Engineer: The target is a phage tail protein from Desulfovibrionaceae, possibly just one domain of it. Its site is mostly helical, with greasy leucines and methionines lying among charged and polar side chains. How does a binder cover the hydrophobic surface without leaving polar groups buried and unpaired?

The target sequence is: MKRYFSPETKSFYIEGVGSIPADAVPVTLEQHIEMQSAKENGKIIQSDENGKPVAVEPPPEPEPEPPTYEELRQTAILEKWPMAAQLEALTEAAEDPARPEKMNQLLADVQEVKAKYPKPEGE

The starting design, a 63-residue minibinder, is: ESSSESFTELLMELLEKMGPDAYWKALIDGGDDDDDFEETVERILKIYKEIRKEAEKELAERA

Here is the predicted structure of the unmutated complex.
Amino acid sequence: MKRYFSPETKSFYIEGVGSIPADAVPVTLEQHIEMQSAKENGKIIQSDENGKPVAVEPPPEPEPEPPTYEELRQTAILEKWPMAAQLEALTEAAEDPARPEKMNQLLADVQEVKAKYPKPEGE
Amino acid sequence: ESSSESFTELLMELLEKMGPDAYWKALIDGGDDDDDFEETVERILKIYKEIRKEAEKELAERA
């Protein structure tokens, strides 16, 4: 199955799936997978002088952006309560008659997470 | 049951997609004053039921 990379959009396209930009150049499956892995490791995808994808380190920043309290809370909750487990808790709590035990545990754990990562004053 | 797995997957997708605007905000930001656990429960369930309704509508349109 043929794959393409657009230097303008810096995105990958697959033949037969949607429209392929006119500037797109062919790439191999291995190139596509390699670039995807590089993005997951924090690199950015650029276009080289031949229009091919290349993964480069992002430019150094004067300081990294710290995670917000919201991001810290969400990450901590997801470590203990994956989305499927949260859905199960919500589904059970919404039954008639309700089975609220899992939702009560979820919210208790959320309160612990809120205490660990408190909201900044004024926010 | 044959459609329940499809519905569950759509429901999780909508919960994730709508979460930053409603569910996640209610879960991690709502009720921050600690003394209103029951209100937080009711708010979360209301949001879930709205998302479930959207999932039912979306599934019906795909049928």
């Amino acid at each position: 199955m043929k794959r393409y990379f657009s230097p303008e959009t810096k995105s990958f396209y697959i033949e037969g799936v949607g429209s392929i930009p006119a500037d797109a150049v062919p790439v191999t499956l291995e190139q596509h997978i390699e670039m995807q892995s590089a993005k997951e490791n924090g690199k950015i995808i650029q276009s080289d002088e031949n229009g091919k994808p290349v993964a480069v380190e992002p430019p150094p920043e004067p300081e990294p952006e710290p995670p917000t309290y919201e991001e810290l809370r969400q990450t901590a909750i997801l470590e203990k309560w994956p989305m499927a487990a949260q859905l199960e808790a919500l589904t059970e709590a919404a039954e008639d008659p309700a089975r609220p035990e899992k939702m009560n545990q979820l919210l208790a754990d959320v309160q612990e997470v809120k205490a660990k990562y408190p909201k900044p004053e004024g926010e | 049951e044959s459609s329940s797995e499809s519905f569950t997957e759509l429901l999780m997708e909508l919960l994730e997609k709508m979460g930053p605007d409603a569910y996640w905000k209610a879960l991690i930001d709502g009720g921050d004053d600690d003394d209103d656990f029951e209100e937080t429960v009711e708010r979360i369930l209301k949001i879930y039921k709205e998302i479930r309704k959207e999932a039912e509508k979306e599934l019906a349109e795909r049928a």

Analyst: Every structure and binding outcome here is a computational prediction, with no measurement behind it. At the start, the binder's first helix lies against target M83, A84 and L87. Its second helix reaches from target E70 to V110, an acidic loop follows, and its third helix covers the stretch from target L87 to L107.

Engineer: Each candidate is compared with the running best, initially the starting design. What does W24F/I44T/Y48W do to the binder?

Analyst: The modelled interface deteriorates sharply. Before, binder W24 spans target Q74, I77, L78, M83 and Q86, I44 meets target M103, and Y48 lies across the helix bearing target T91, to which it hydrogen-bonds. The candidate has no reliable placement, so its contacts are unknown. Shrinking one ring, enlarging another and making a greasy position polar could each contribute.

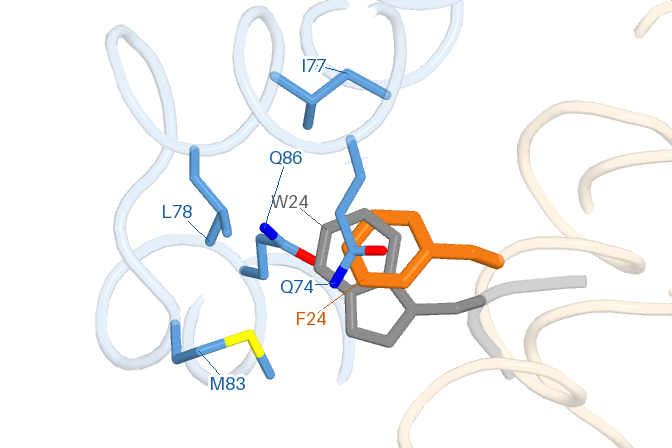
W24F laid onto the earlier design's pose, with the old side chain gray, the new one orange, and target Q74, I77, L78, M83 and Q86 blue. In every panel, a dashed line is a polar contact in that particular model; the text counts only contacts that most of the models share.

Engineer: What about Y23S alone, in the second helix?

Analyst: It is predicted to impair binding. Binder Y23 hydrogen-bonds to target Q86 and rests its ring on target L90, whereas the serine version cannot be placed with confidence. Serine keeps a hydroxyl, but is probably too short to do either job.

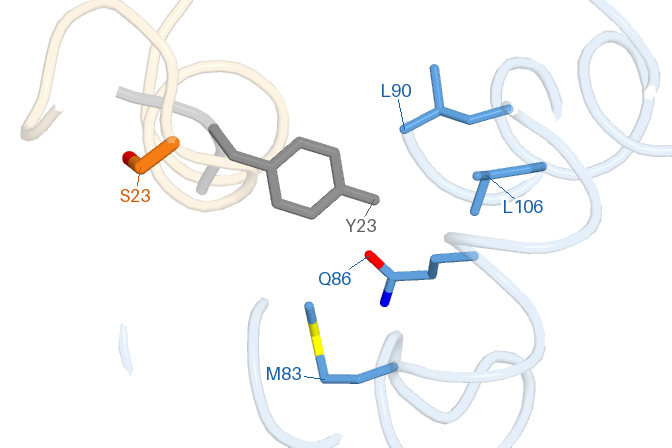
Y23S with target M83, Q86, L90 and L106.

Engineer: And Y23F, which keeps the ring?

Analyst: Predicted affinity falls steeply, again without a trustworthy pose. Only the hydroxyl is removed, which suggests that the bond to target Q86 matters. Together with the serine result, it implies that this position needs both reach and a polar group.

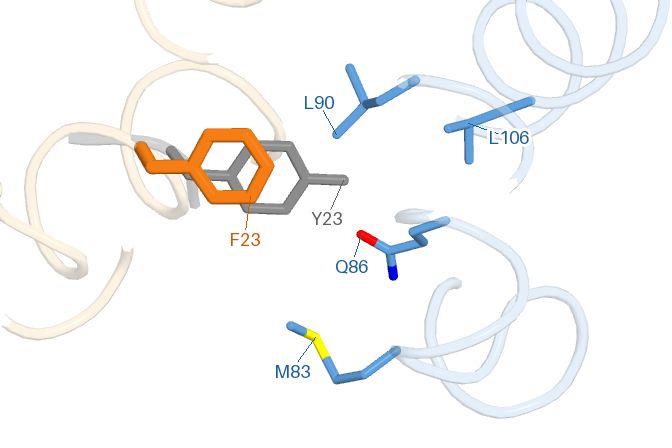
Y23F with target M83, Q86, L90 and L106.

Engineer: How does M12K/G30A/L45M compare?

Analyst: It is inferior by the score. Binder K12 keeps target L87 but trades A84 for M83. A30 adds a backbone hydrogen bond to target Q111 alongside the one to K114, and M45 keeps target A93 while exchanging M103 for A94. Binder L15, W24 and V41 each lose a contact too. A charge beside hydrophobic surface may be costly, but the three effects cannot be separated.

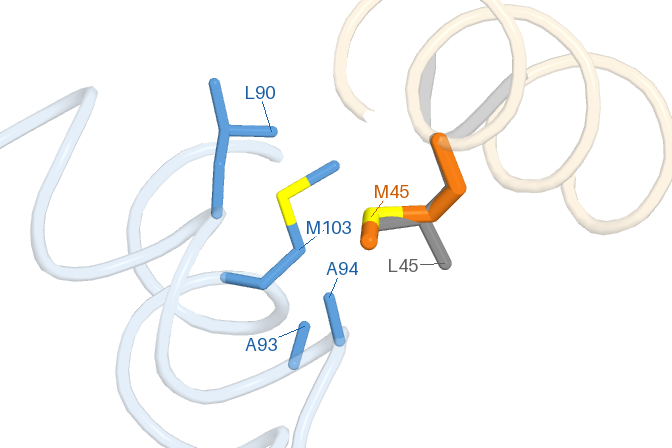
L45M with target L90, A93, A94 and M103.

Engineer: What happens with F37E, in the third helix?

Analyst: The modelled interface improves, and this becomes the running best. Binder F37 leans on target L107, while the glutamate has no steady partner. Elsewhere, binder T8 gains target A84, M12 gains M83 and I44 gains L90, as L15, V41 and L45 each give up a contact. Perhaps removing the ring lets the helices settle differently, but the contacts offer no clear explanation.

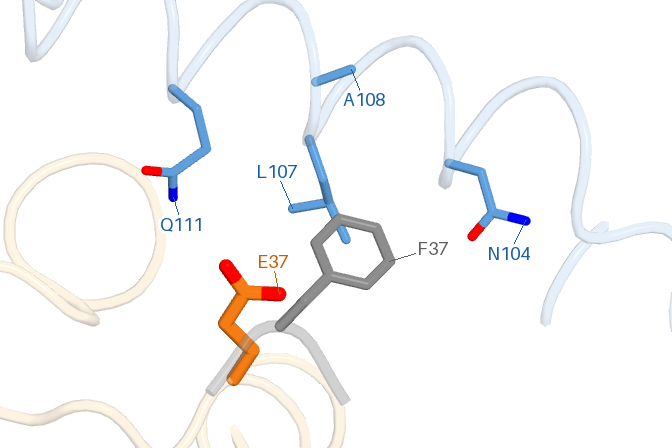
F37E with target N104, L107, A108 and Q111.

Engineer: With E37 in place, what does L45F/Y48E/K49R give?

Analyst: It is predicted to destabilize the complex severely. Binder E48 still hydrogen-bonds to target T91 and touches L90, but loses tyrosine's packing against T91 and A94. F45 adds target A93, R49 finds no stable partner, and I44 leaves target M103. Keeping the hydrogen bond is evidently not enough in this combination.

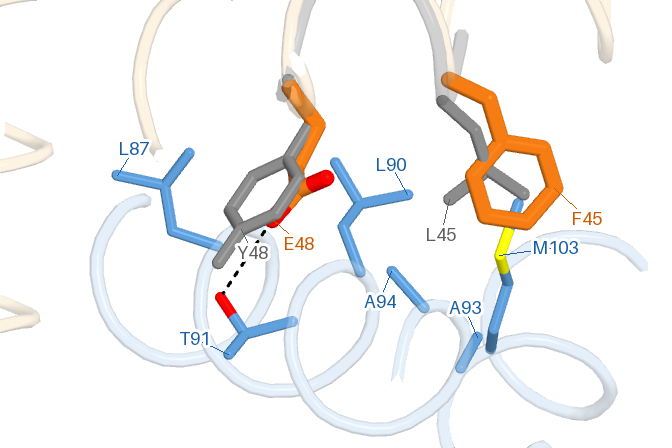
Y48E and L45F with target L87, L90, T91, A93, A94 and M103.

Engineer: What does Y48D do by itself?

Analyst: Predicted affinity falls. Aspartate keeps only target L90, losing A94 and both the packing and the hydrogen bond at T91. Binder Y23 picks up target M83, while I44 loses M103. A short, charged side chain seems a poor replacement for a broad ring over this largely nonpolar patch.

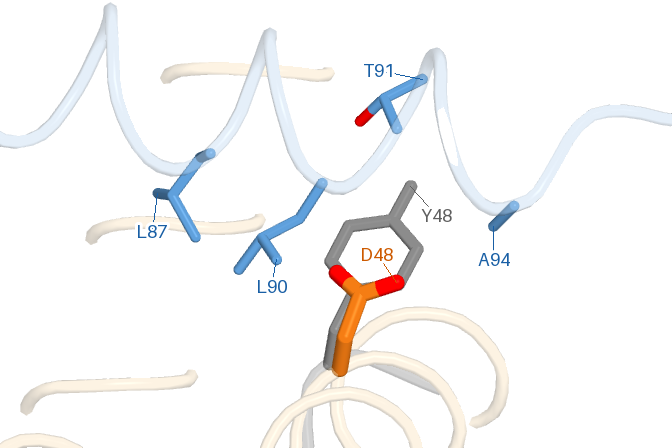
Y48D with target L87, L90, T91 and A94.

Engineer: And M12Q, in the first helix?

Analyst: The modelled interface deteriorates. Glutamine retains methionine's contacts with target M83 and L87 but not A84, and binder T8 loses A84 as well. I44 leaves target L90, while L15, L45 and Y48 each gain a contact. Uncovering target A84 is one plausible cost.

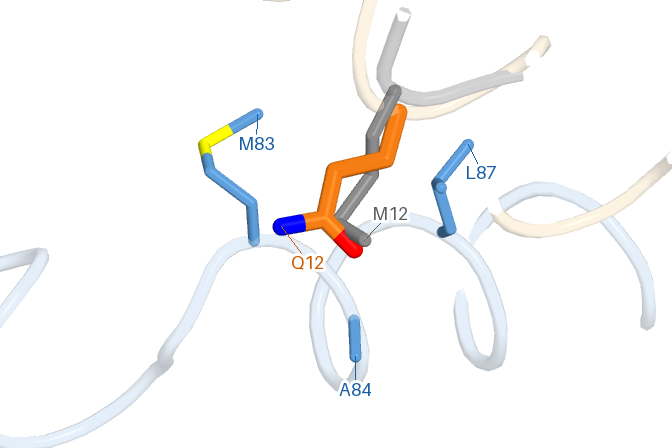
M12Q with target M83, A84 and L87.

Engineer: How does Y23L/D29F/G31Y fare?

Analyst: It is far inferior by the score, and its position on the target is uncertain. Leucine cannot reproduce the hydrogen bond from binder Y23 to target Q86. Phenylalanine cannot make binder D29's hydrogen bond to target Y69 or its salt bridge with R73, and tyrosine adds bulk where G31 grazes target K114. The earlier results make position 23 a suspect, though the loop could contribute.

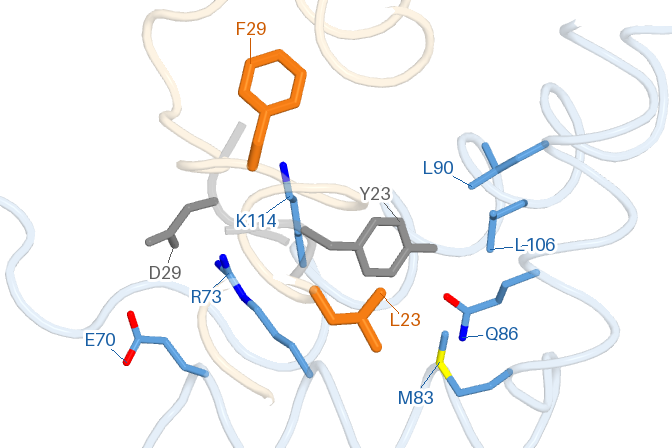
D29F and Y23L laid onto the earlier design's pose, with target E70, R73, M83, Q86, L90 and K114.

Engineer: What about T8I/D29G/L45M?

Analyst: This combination is predicted to stabilize the complex, and all three mutations enter the running best. Binder I8 adds target L87 to threonine's contact with A84, and M45 moves from target M103 to L90 and A94. G29 gives up aspartate's bonds to target Y69 and R73, but also removes a negative charge near target E70. Binder Y23 shifts from target L90 to M83, E37 reaches L107, and the loop loses two more polar links.

Better hydrophobic coverage and less repulsion may outweigh those exposed bonds. No single mutation can take the credit, and L45M also appears in an earlier candidate that loses ground.

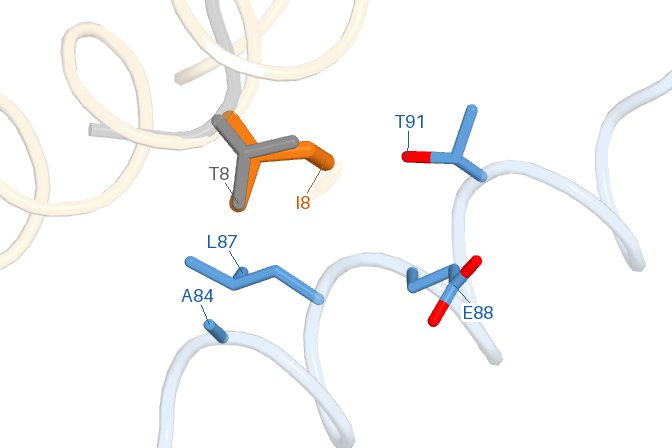
T8I with target A84, L87, E88 and T91.

Engineer: On that background, what comes of Y23K/I28V/Y48F?

Analyst: Predicted affinity drops heavily, and no dependable pose emerges. Lysine puts a flexible, charged chain where binder Y23 meets target M83 and Q86. Valine shortens I28, which lies against target E70, R73 and Q74, and phenylalanine lacks the hydroxyl that links Y48 to target T91. Any of these could matter.

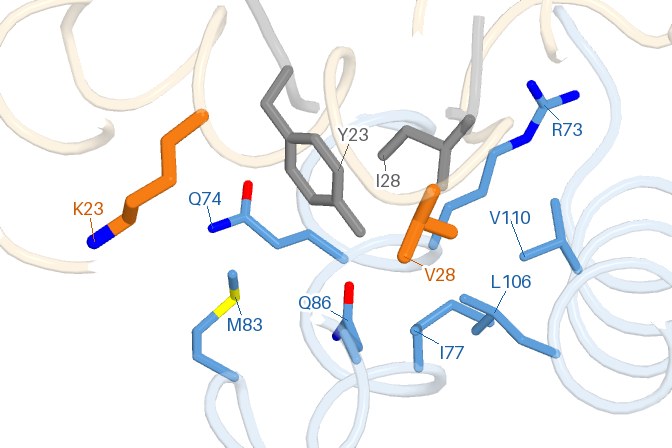
I28V and Y23K laid onto the earlier design's pose, with target R73, Q74, I77, M83 and Q86.

Engineer: And L15V/E37Q/R52H?

Analyst: The modelled interface is about as good as before, so the running best stays. Binder Q37 touches target L107 just as glutamate does, V15 only skims target M83 and L87, and H52 loses arginine's faint contact with target A94. Contacts around binder L27, I28 and M45 rearrange without net benefit. The charge at 37 appears dispensable.

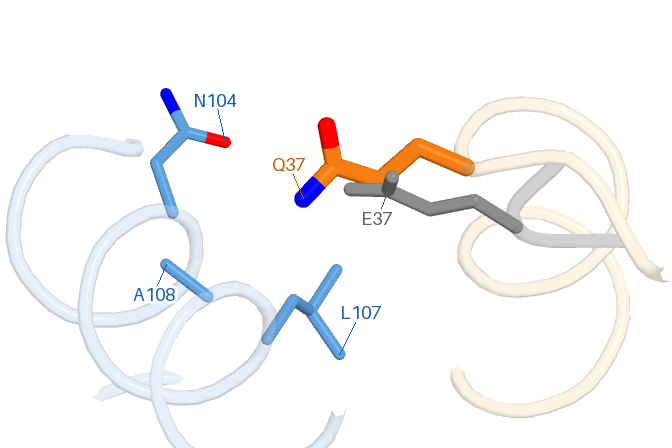
E37Q with target N104, L107 and A108.

Engineer: What does Y23W/V41A/E50R do?

Analyst: It is predicted to improve binding and becomes the running best. Binder W23 keeps target M83 and the hydrogen bond to Q86, while adding L87 and L90. A41 largely withdraws from target M103 and L107, but binder M45 now reaches M103, T40 reaches L107 and E37 reaches Q111. I44 loses target L90, and position 50 has no steady contact before or after.

Tryptophan offers a broad ring with a hydrogen-bond donor, a pairing that serine, phenylalanine, leucine and lysine all lack. That makes it a plausible contributor, although it is not tested alone.

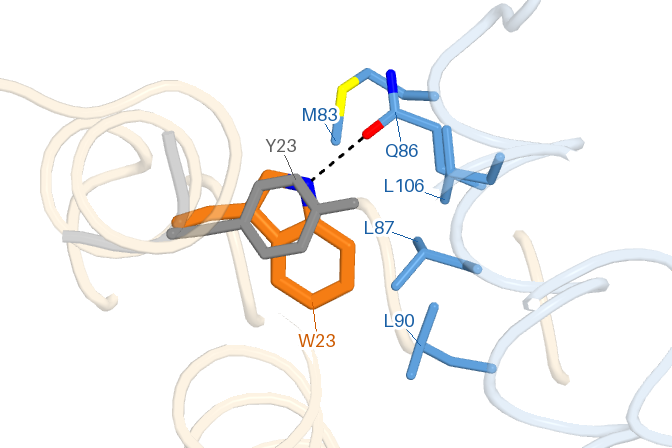
Y23W with target M83, Q86, L87, L90 and L106.

Engineer: How about D36N/E37D/R52K?

Analyst: Predicted affinity hardly moves, and the mutations are not kept. The shorter binder D37 holds target L107 but loses Q111, which gains a hydrogen bond from the backbone of binder D35. N36 brushes Q111 as before, and K52 drifts from target A94. These edge positions seem to accept similar polar residues.

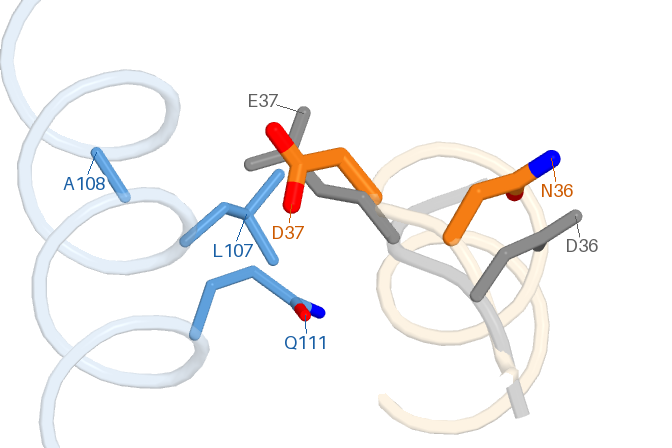
E37D and D36N with target L107, A108 and Q111.

Engineer: What is the effect of M12E?

Analyst: It is roughly level by the score, so M12 stays. Glutamate keeps target M83 and L87 and loses A84, the same pattern as glutamine, which fares worse. Binder I8 now covers A84 and may make position 12 more forgiving. Both the residue and the background differ, however, so that is only an inference.

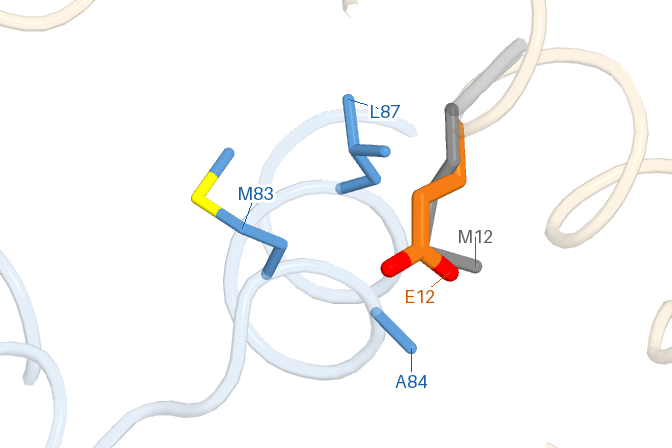
M12E with target M83, A84 and L87.

Engineer: And L27F/E37Q/Y48M?

Analyst: The modelled interface deteriorates badly. Binder F27 keeps target V110 and adds L106 and a backbone bond to K114, while Q37 retains glutamate's partners. M48 still touches target L90 and T91, but loses A94 and the hydrogen bond to T91. Since E37Q is part of an earlier neutral candidate, suspicion falls on the missing tyrosine or crowding at 27.

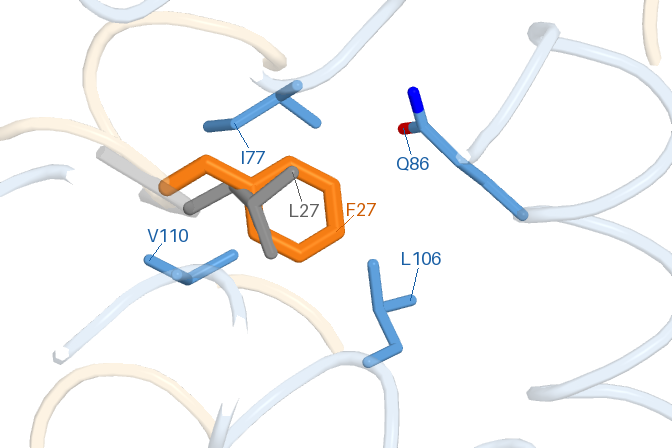
L27F with target I77, Q86, L106 and V110.

Engineer: What about G30S, in the loop?

Analyst: It is predicted to leave binding essentially unchanged and is not adopted. Binder G30 lightly touches target Y69 and E70, and serine just grazes E70. There seems to be room for a small side chain, but little for it to grip.

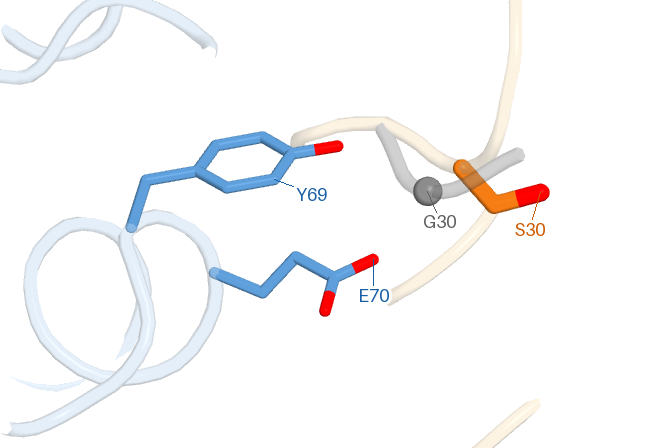
G30S with target Y69 and E70.

Engineer: How does L27F/M45Q/Y48L turn out?

Analyst: It is predicted to destabilize the complex greatly. Binder F27 gains target Q86, L106 and the backbone bond to K114, and the loop forms new polar links. However, Q45 keeps only a trace of methionine's contact with target A94 and M103 and loses L90, while L48 retains L90 alone. The gains apparently fail to offset the third helix's losses, though F27 may itself be a burden.

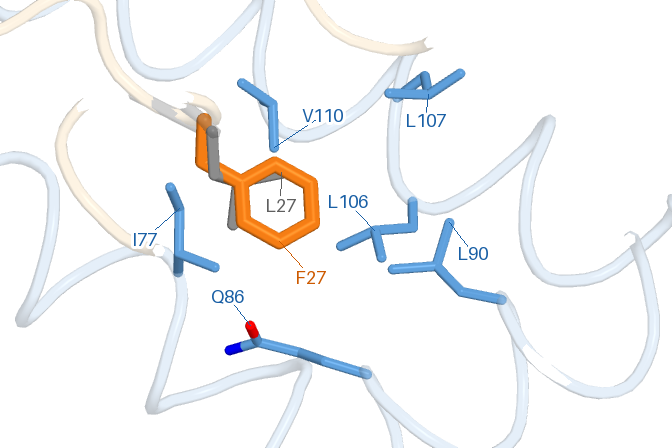
L27F with target I77, Q86, L90, L106, L107 and V110.

Engineer: And D35G?

Analyst: Predicted affinity holds about steady, and the running best is unchanged. Aspartate and glycine at this binder position both make only glancing contact with target Q111 and K114, so the side chain probably contributes little.

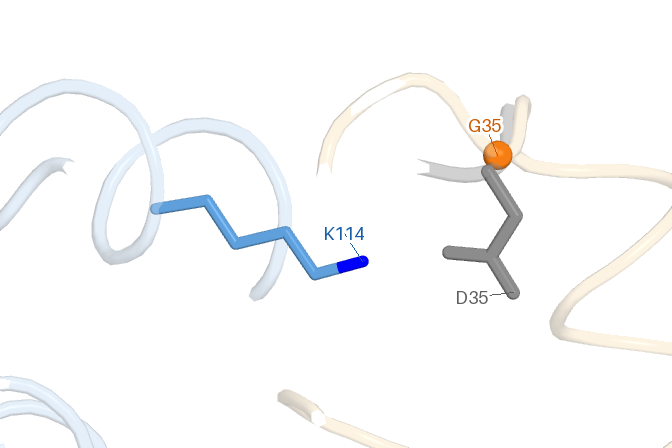
D35G with target K114.

Engineer: Which design comes out on top overall?

Analyst: The one carrying T8I/Y23W/D29G/F37E/V41A/L45M/E50R. It is far superior to the start by the score, and its interface is predicted with confidence.

Its sequence is: ESSSESFIELLMELLEKMGPDAWWKALIGGGDDDDDEEETAERIMKIYKRIRKEAEKELAERA

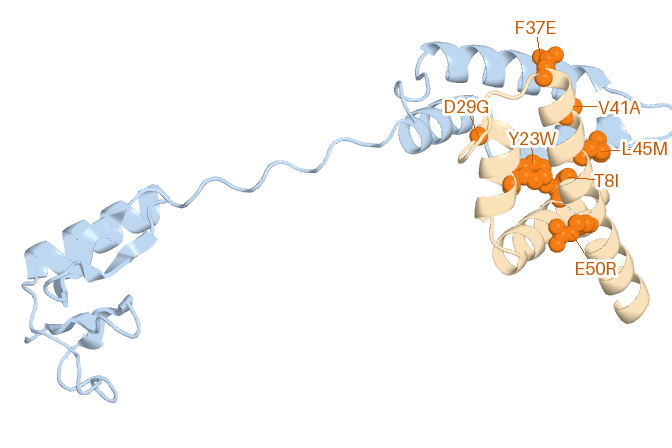
The whole final complex, with the target pale blue, the binder pale orange, and side chains that differ from the start as orange spheres.

Engineer: So what does this target want from a binder?

Analyst: The predictions favor hydrophobic coverage anchored by aromatic side chains that also hydrogen-bond. Binder position 23 suits tryptophan or tyrosine, lying against target M83 and L90 and bonding to Q86. Position 48 suits tyrosine, covering target L90, T91 and A94 and bonding to T91. Every candidate that replaces it fares worse, although only Y48D isolates the effect.

Around those anchors, the best design uses binder I8 and M12 over target A84 and L87, W24 against I77, L78 and M83, L27 on V110, I28 by R73 and Q74, and M45 across L90, A94 and M103. These are mostly altered in combinations, so their individual importance is less certain, and position 12 tolerates glutamate in the best design.

At binder position 37, the predictions favor a polar residue over phenylalanine, while loop positions 30 and 35 accept the small substitutions tried. They argue against stripping the ring or the polar group from either anchor, and against assuming that extra contacts elsewhere will repay the loss.